Target, a polymerase nucleotidyl transferase domain-containing protein from Hyphomicrobiales: MTQGGLSPSLDAAVERLRALAPVERVILFGSRARGDHDHDSDWDLCVLLNDDIPPGIYTPGAMWRAVRDLGLPIHVVPMRRSVYEAKRLDVNALAHDVAREGIVLFDEAAGPRP

Starting antibody Fv (heavy chain H:, light chain L:, each numbered sequentially): VH: QVQLQESGPGLVKPSETLSLTCTVSGFPVSKGNWHWVRQAPGKGLEWLGVILGGEITFYNTPFTSRLTISVDTSKNQFSLKLSSVTAADTAVYYCARRARVAIPHWGQGTLVTVSS VL: EIVLTQSPDFQSVTPKEKVTITCRASQSVEENLHWYQQKPDQSPKLLIKHASELESGIPSRFSGSGSGTDFTLTINSLEAEDAATYYCQQLYPFPFTFGQGTKLEIK

Computed backbone of the complex, before any changes:
């Protein structure tokens, strides 16, 4: 359970991603997080994964397939935790924008959301 | 310029539902991230919840069973309903809008007193 | 839930002095820590966003610093109009939280 009052579709997306992969954090980013989206904008999710994952398993396509039937246009960007930490202060990296403007939906370090 | 204004009854009886509306001008309520925050007299700020883009809500833990945040796109408003109120819910209620990283836009606040 | 603890709770200060207010988070919020000023009977006013970025229209005597768990708001030359309550806020994970506040009075 990620958060009380969370949309069933977005809550379900987080739960499916956690069931699929060793997810350390899920971060909503992009226009929906900034609040400057249009109607057709994606719900962009950055999914931070444990560094010990094998390469080529948790691709954007694989993760999208886990959430594609939930009624929201979700776009998933998987990222190793170490890559995020190395780049989150680099103004030219996606991780910087994610860290600055993102809304954390799940973080394993914070414990279960009530 | 984005402007927010709270409205609603200033007095609510215990056990009833507190209902407030925030009227938004200068930005469509169907976009944006819209927050409710309250402040009991003499106390600090307490975050109640948010609705993202008129669709997805998050509520602070103590309020998950009592709080509803919703939008009315035709009136460009978003609303708060807090059920089963007690004297502990007496506070100034603020609506607010997140802009990118922080919350620069706030309504003026409206005092709601819960009293018999 | 991330608890934000401010220090001090209250401070009586003289104009033109340097004032430092701290905010400690119970776990890392990275740079997602923001500072607000609130005067009596007024709405909160954003001062500093993302730990250290001065909001447009805020006087340059205000500055912020920190990352992770330890953050500081500094007023480098206090003006009489700066008498207010100051709050830190994290917008990192839900639920979003505020510090308990630091009240500054002129004396």

All structures and outcomes described here were computed, and none was measured in an experiment.

## Candidate 1: H:Arg98Tyr

H:Arg98Tyr, in CDR-H3, was predicted to be severely damaging relative to the starting design. The arginine had rested against target Ile103, whereas the tyrosine variant could not be placed reliably on the target. A rigid aromatic ring may have been a poor replacement for a flexible, charged side chain.

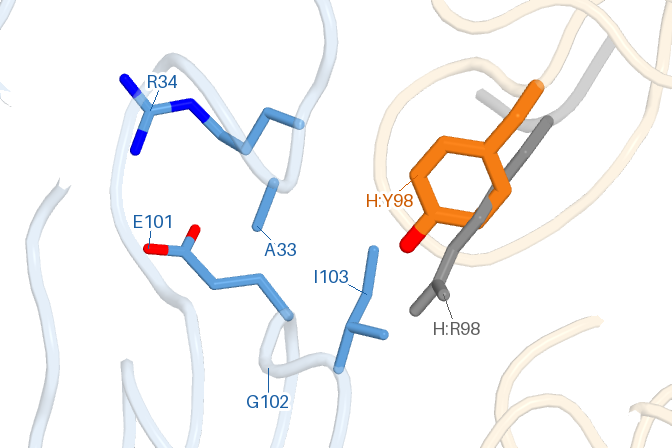
H:Arg98Tyr near target Arg34, Glu101 and Ile103, with the old side chain gray, the new one orange and target residues blue. In every panel, a dashed line is a polar contact in that particular model; the discussion ignores those that don't recur across predictions.

## Candidate 2: L:Pro93Asp

With L:Pro93Asp in CDR-L3, the antibody was expected to be a much weaker binder than the start. Proline had packed against target Val104. No dependable complex emerged with aspartate, so an unfavorable negative charge beside this hydrophobic residue was only a possible explanation.

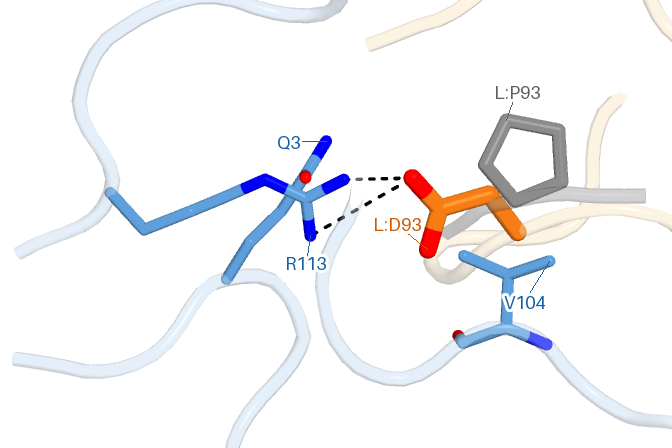
L:Pro93Asp beside target Gln3, Val104 and Arg113.

## Candidate 3: H:Phe27Ser/H:Tyr59Ser

H:Phe27Ser/H:Tyr59Ser, in CDR-H1 and CDR-H2, was predicted to be tolerated. The aromatic residues had only grazed the target, H:Phe27 at Gly35 and H:Tyr59 along Gln3 to Gly5. H:Ser27 made no consistent contact and H:Ser59 brushed target Gly5, while L:His50 gained a hydrogen bond to target Arg100. Neither ring appeared essential, but without a gain the starting design was retained.

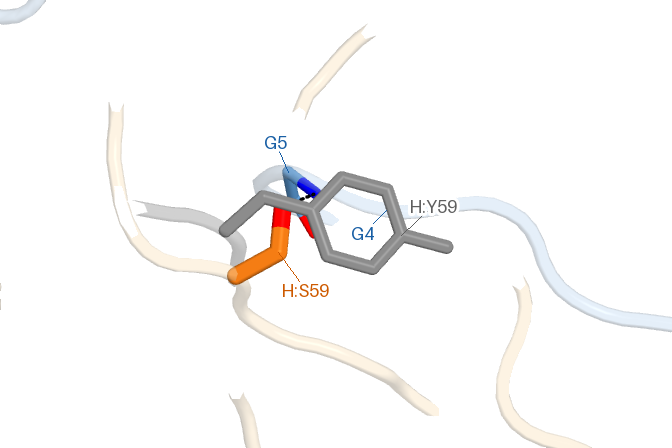
H:Tyr59Ser next to target Gly4 and Gly5.

## Candidate 4: L:Glu31Lys

The modelled interface deteriorated sharply with L:Glu31Lys in CDR-L1. Glutamate had formed a salt bridge with target Arg88, and the variant had no trustworthy binding orientation. Reversing the charge probably turned attraction into repulsion.

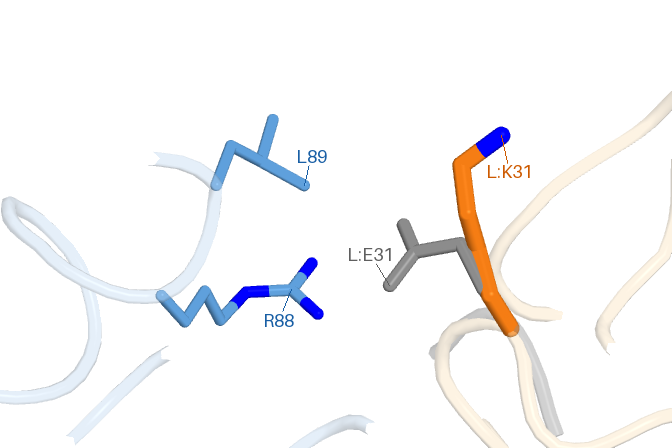
L:Glu31Lys with target Arg88 and Leu89.

## Candidate 5: H:Thr57Val

H:Thr57Val, in CDR-H2, left predicted binding essentially unchanged and was not kept. Valine resembles threonine in shape but lacks its hydroxyl. The hydrogen bond to the backbone of target Gly5 gave way to one between the valine's backbone and target Ser7. Elsewhere, L:Phe94 reached target Leu105, and H:Arg100 approached the similarly charged target Arg34. The hydroxyl seemed dispensable.

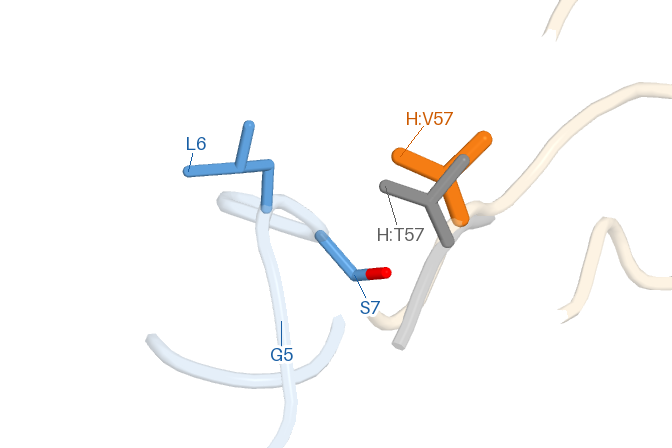
H:Thr57Val alongside target Gly5, Leu6 and Ser7.

## Candidate 6: H:Gly53Ser

The CDR-H2 variant H:Gly53Ser was predicted to bind more tightly and became the best design so far. Glycine had scarcely reached target His37. Serine hydrogen-bonded to target Arg32 and His37 and packed against Arg32 and Trp43, suggesting that a small polar side chain filled unused space.

H:Gly32 lost its backbone hydrogen bond to target Gly35, but H:Lys31 gained one to target His37. New packing also joined H:Ile56 to target Leu72 and L:Phe96 to target Ile103.

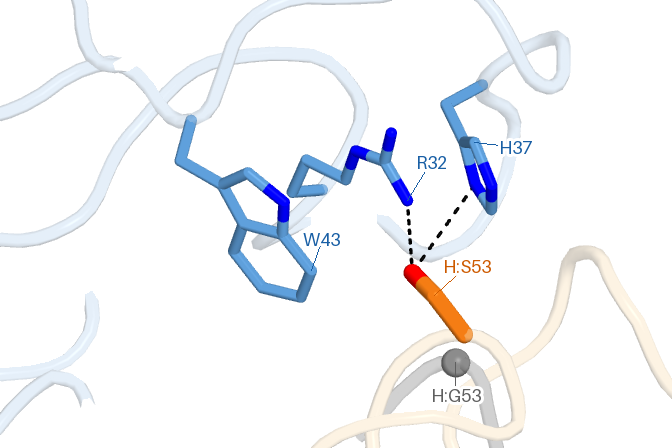
H:Gly53Ser among target Arg32, His37 and Trp43.

## Candidate 7: H:Lys31Ser

Added to the H:Ser53 design, H:Lys31Ser in CDR-H1 was predicted to be neutral and was not adopted. The hydrogen bond from this position's backbone to target His37 survived. Lysine's packing against that histidine was exchanged for a hydrogen bond to its backbone, apparently an even trade.

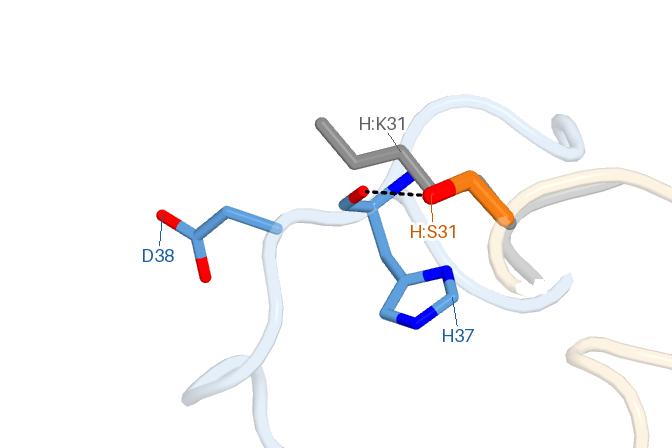
H:Lys31Ser by target His37 and Asp38.

## Candidate 8: H:Asn33Ile

H:Asn33Ile, in CDR-H1, was expected to give a weaker binder. In the best design so far, asparagine hydrogen-bonded to the backbone of target Arg32 and Ala33. Isoleucine, whose side chain cannot do so, lay against target Ala33 and Gly35 instead. H:Lys31 also lost its bond to target His37, and H:Glu55 and H:Ile56 lost packing with target Trp43 and Leu72, respectively. Nonpolar contact seemed a poor substitute for bonds to the backbone.

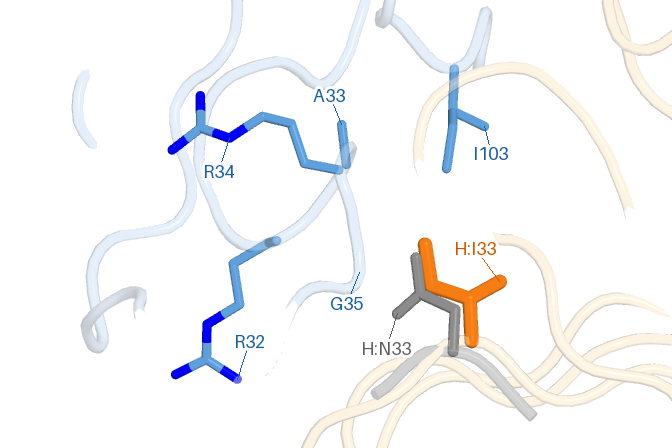
H:Asn33Ile facing target Arg32, Ala33 and Gly35.

## Candidate 9: H:Asn33Gln

H:Asn33Gln was predicted to be damaging. Glutamine kept the bond to the backbone of target Ala33 but not that of Arg32. The bonds from H:Lys31 to target His37 and from H:Ser53 to target Arg32 disappeared, and H:Leu52 shifted from target Trp43 to Ile103. Contacts gained by H:Gly32 with target Gly35 and L:Glu31 with target Leu89 did not compensate. The extra methylene probably misplaced the amide.

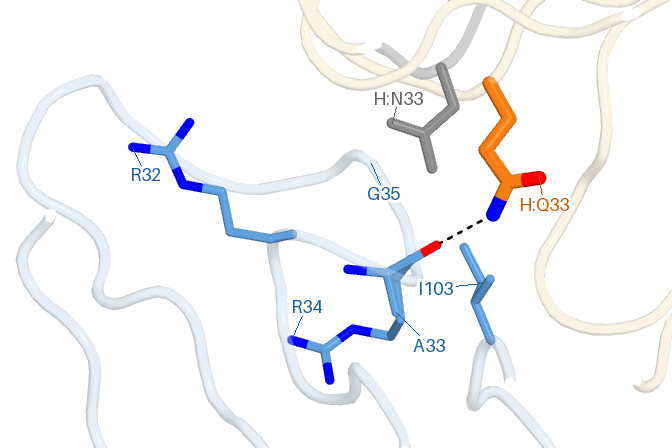
H:Asn33Gln with target Arg32, Ala33, Gly35 and Ile103.

## Candidate 10: H:Ile56Asn

With H:Ile56Asn in CDR-H2, the antibody was predicted to bind more weakly. Isoleucine had occupied a hydrophobic patch formed by target Leu10, Trp43 and Leu72. Asparagine hydrogen-bonded to target Ser7 and still touched Leu10 and Trp43, but lost Leu72. Nearby, H:Ser53 released target Arg32, and H:Leu52 moved from target Trp43 to Ile103. The new bond presumably could not repay the cost of placing an amide in nonpolar surroundings.

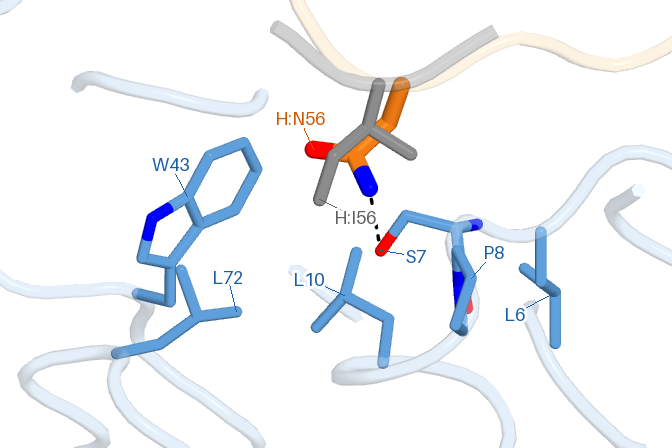
H:Ile56Asn amid target Ser7, Leu10, Trp43 and Leu72.

## Candidate 11: H:Asn33Tyr/H:Arg98Tyr

H:Asn33Tyr/H:Arg98Tyr made the modelled interface deteriorate greatly. H:Asn33 had bonded to the backbone of target Arg32 and Ala33, while H:Arg98 had bonded to that of target Glu101 and leaned on Ile103. No credible arrangement was found for the variant. H:Arg98Tyr alone had been highly damaging in the earlier prediction, so the share of H:Asn33Tyr remained unknown.

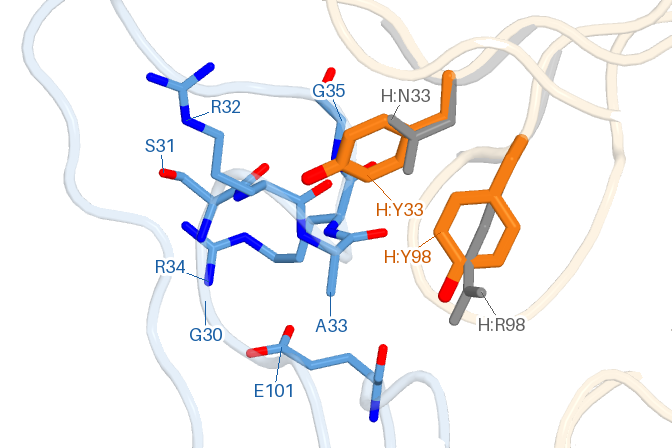
H:Asn33Tyr/H:Arg98Tyr laid onto the earlier design's pose, near target Arg32, Ala33, Arg34 and Glu101.

## Candidate 12: H:Thr57Gly

H:Thr57Gly was predicted to be tolerated, leaving the best design so far unchanged. In this background threonine only skimmed target Leu6, and glycine did no more at target Ser7. As with valine, the side chain appeared to matter little.

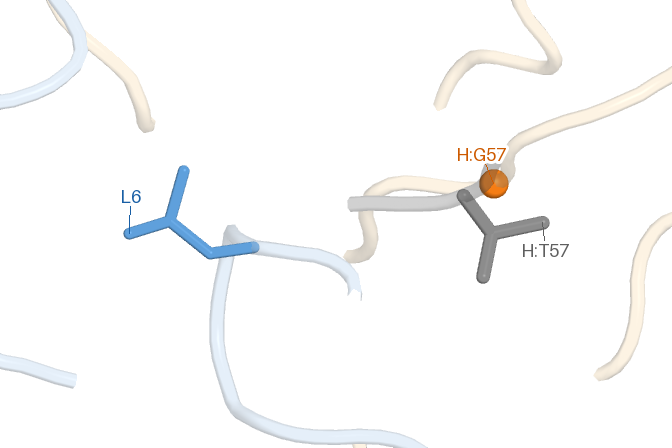
H:Thr57Gly near target Leu6.

## Candidate 13: H:Asn33Val

The H:Asn33Val variant was expected to be a far weaker binder. Valine lacks the amide that had engaged the backbone of target Arg32 and Ala33, and the complex could no longer be modelled with confidence. Together with isoleucine and glutamine, this suggested a need for both asparagine's polarity and its length.

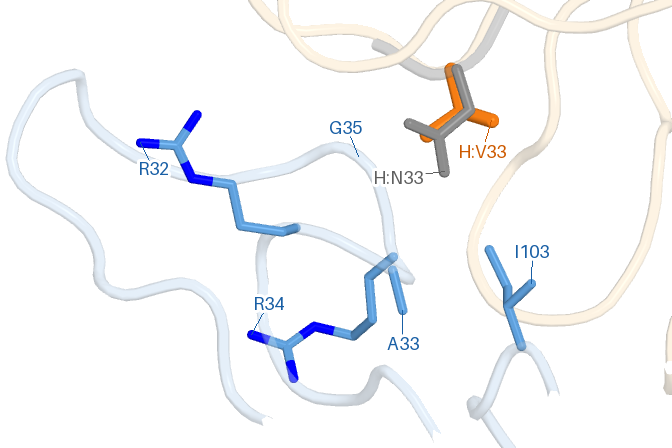
H:Asn33Val opposite target Arg32, Ala33 and Gly35.

## Candidate 14: H:Lys31Ser/H:Arg100Gly

H:Lys31Ser/H:Arg100Gly was predicted to be advantageous, and both substitutions were carried forward with H:Ser53. H:Ser31 kept the backbone hydrogen bond to target His37, without lysine's packing. In CDR-H3, H:Arg100 had shared a backbone hydrogen bond with target Arg34 while bringing their positive charges close together; glycine made only glancing contact there. H:Glu55 and H:Ile56 lost packing with target Trp43 and Leu72, respectively.

Because H:Lys31Ser alone had been neutral in the same background, the gain probably came from H:Arg100Gly, plausibly through relief of charge repulsion.

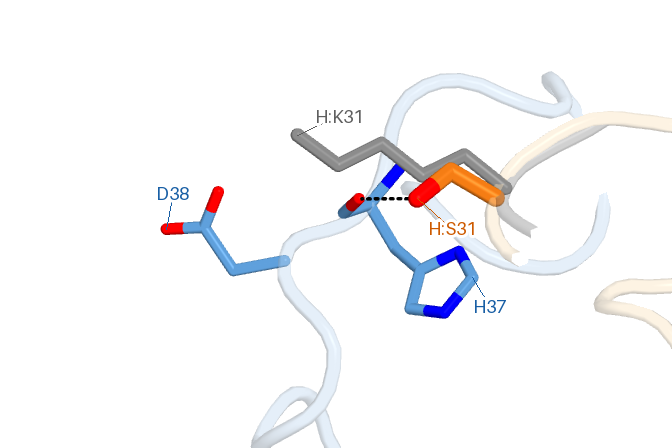
H:Lys31Ser beside target His37 and Asp38.

## Candidate 15: H:Ser31Phe

H:Ser31Phe made no appreciable difference to predicted binding, so serine stayed. Phenylalanine packed against target His37 in place of the backbone hydrogen bond, and H:Ile56 lost its packing with target Ser7. This position seemed to accept very different side chains.

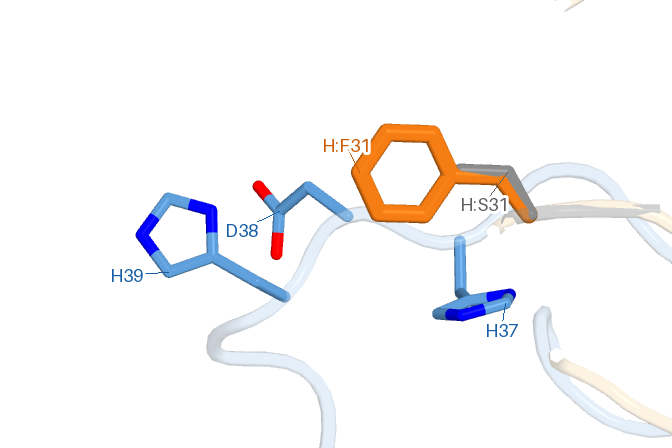
H:Ser31Phe with target His37, Asp38 and His39.

## Candidate 16: H:Tyr59Thr/L:Glu30Tyr

The H:Tyr59Thr/L:Glu30Tyr variant was predicted to bind more weakly. H:Thr59, like the tyrosine before it, made only marginal contact around target Gly4. In CDR-L1, L:Glu30 had formed salt bridges with target Arg25 and Arg88 and a hydrogen bond to Tyr84, despite lying near the acidic Glu85. L:Tyr30 hydrogen-bonded to target Arg25 and Glu85 and packed against Tyr84, Glu85 and Arg88. Losing the salt bridges was a plausible cause, although neither substitution was tested alone.

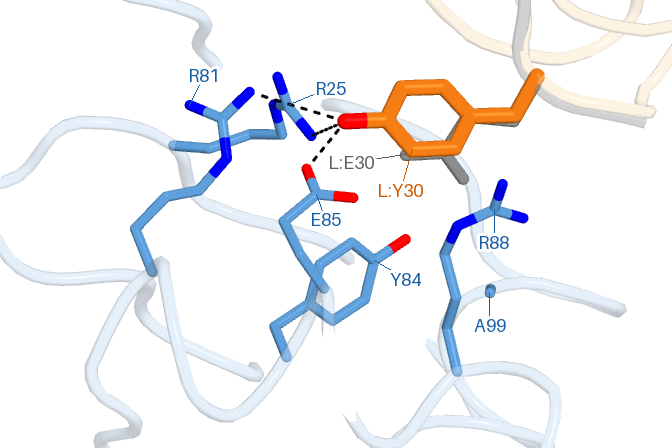
L:Glu30Tyr among target Arg25, Tyr84, Glu85 and Arg88.

## Candidate 17: L:Pro93Arg

With L:Pro93Arg in CDR-L3, the modelled interface improved greatly, and the substitution was kept. Arginine packed against target Val104 just as proline had, and H:Glu55 regained its packing with target Trp43. These contacts did not explain so large a gain. The opposite result with aspartate hinted at a preference for positive charge or a long side chain, but no new salt bridge appeared.

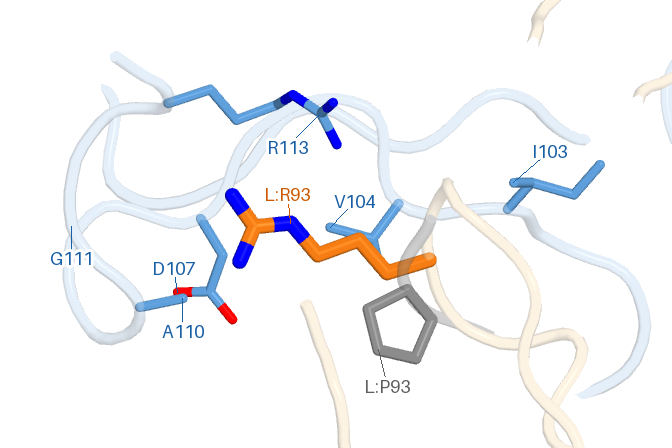
L:Pro93Arg near target Val104, Asp107 and Arg113.

## What the predictions favored

The best design overall carried H:Lys31Ser/H:Gly53Ser/H:Arg100Gly/L:Pro93Arg. Its interface was modelled with confidence, and it was predicted to bind far more tightly than the start.

Final sequence: VH: QVQLQESGPGLVKPSETLSLTCTVSGFPVSSGNWHWVRQAPGKGLEWLGVILSGEITFYNTPFTSRLTISVDTSKNQFSLKLSSVTAADTAVYYCARRAGVAIPHWGQGTLVTVSS VL: EIVLTQSPDFQSVTPKEKVTITCRASQSVEENLHWYQQKPDQSPKLLIKHASELESGIPSRFSGSGSGTDFTLTINSLEAEDAATYYCQQLYRFPFTFGQGTKLEIK

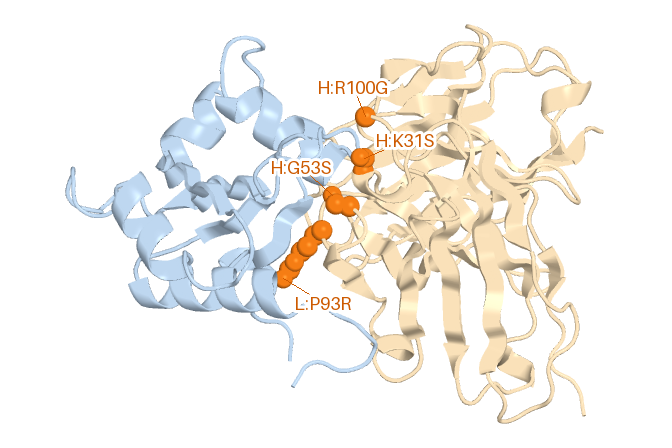
The whole final complex, with the target pale blue, the binder pale orange and side chains that differ from the start as orange spheres.

Around target Arg32 and Ala33, the predictions favored short polar side chains, specifically H:Asn33 and H:Ser53, accompanied by the salt bridge from H:Glu55 to target Arg32. They also favored keeping H:Arg98, which in the final complex bonded to the backbone of target Ala33 and Glu101. The target patch of Leu10, Trp43 and Leu72 suited the hydrophobic H:Ile56.

On the light chain, the acidic L:Glu30 and L:Glu31 complemented the basic target surface at Arg25 and Arg88. CDR-L3 met the target strand from Ile103 to Leu105 with the aromatic L:Tyr92, L:Phe94 and L:Phe96, and arginine was the preferred residue at L:93.

Positions H:27, H:31 and H:57 appeared permissive, and H:59 accepted serine. The predictions argued against a nonpolar or longer residue at H:33, asparagine at H:56, tyrosine at H:98, aspartate at L:93 and charge reversal at L:31. Less directly, they disfavored removing the acid at L:30 or holding a positive charge at H:100 beside target Arg34.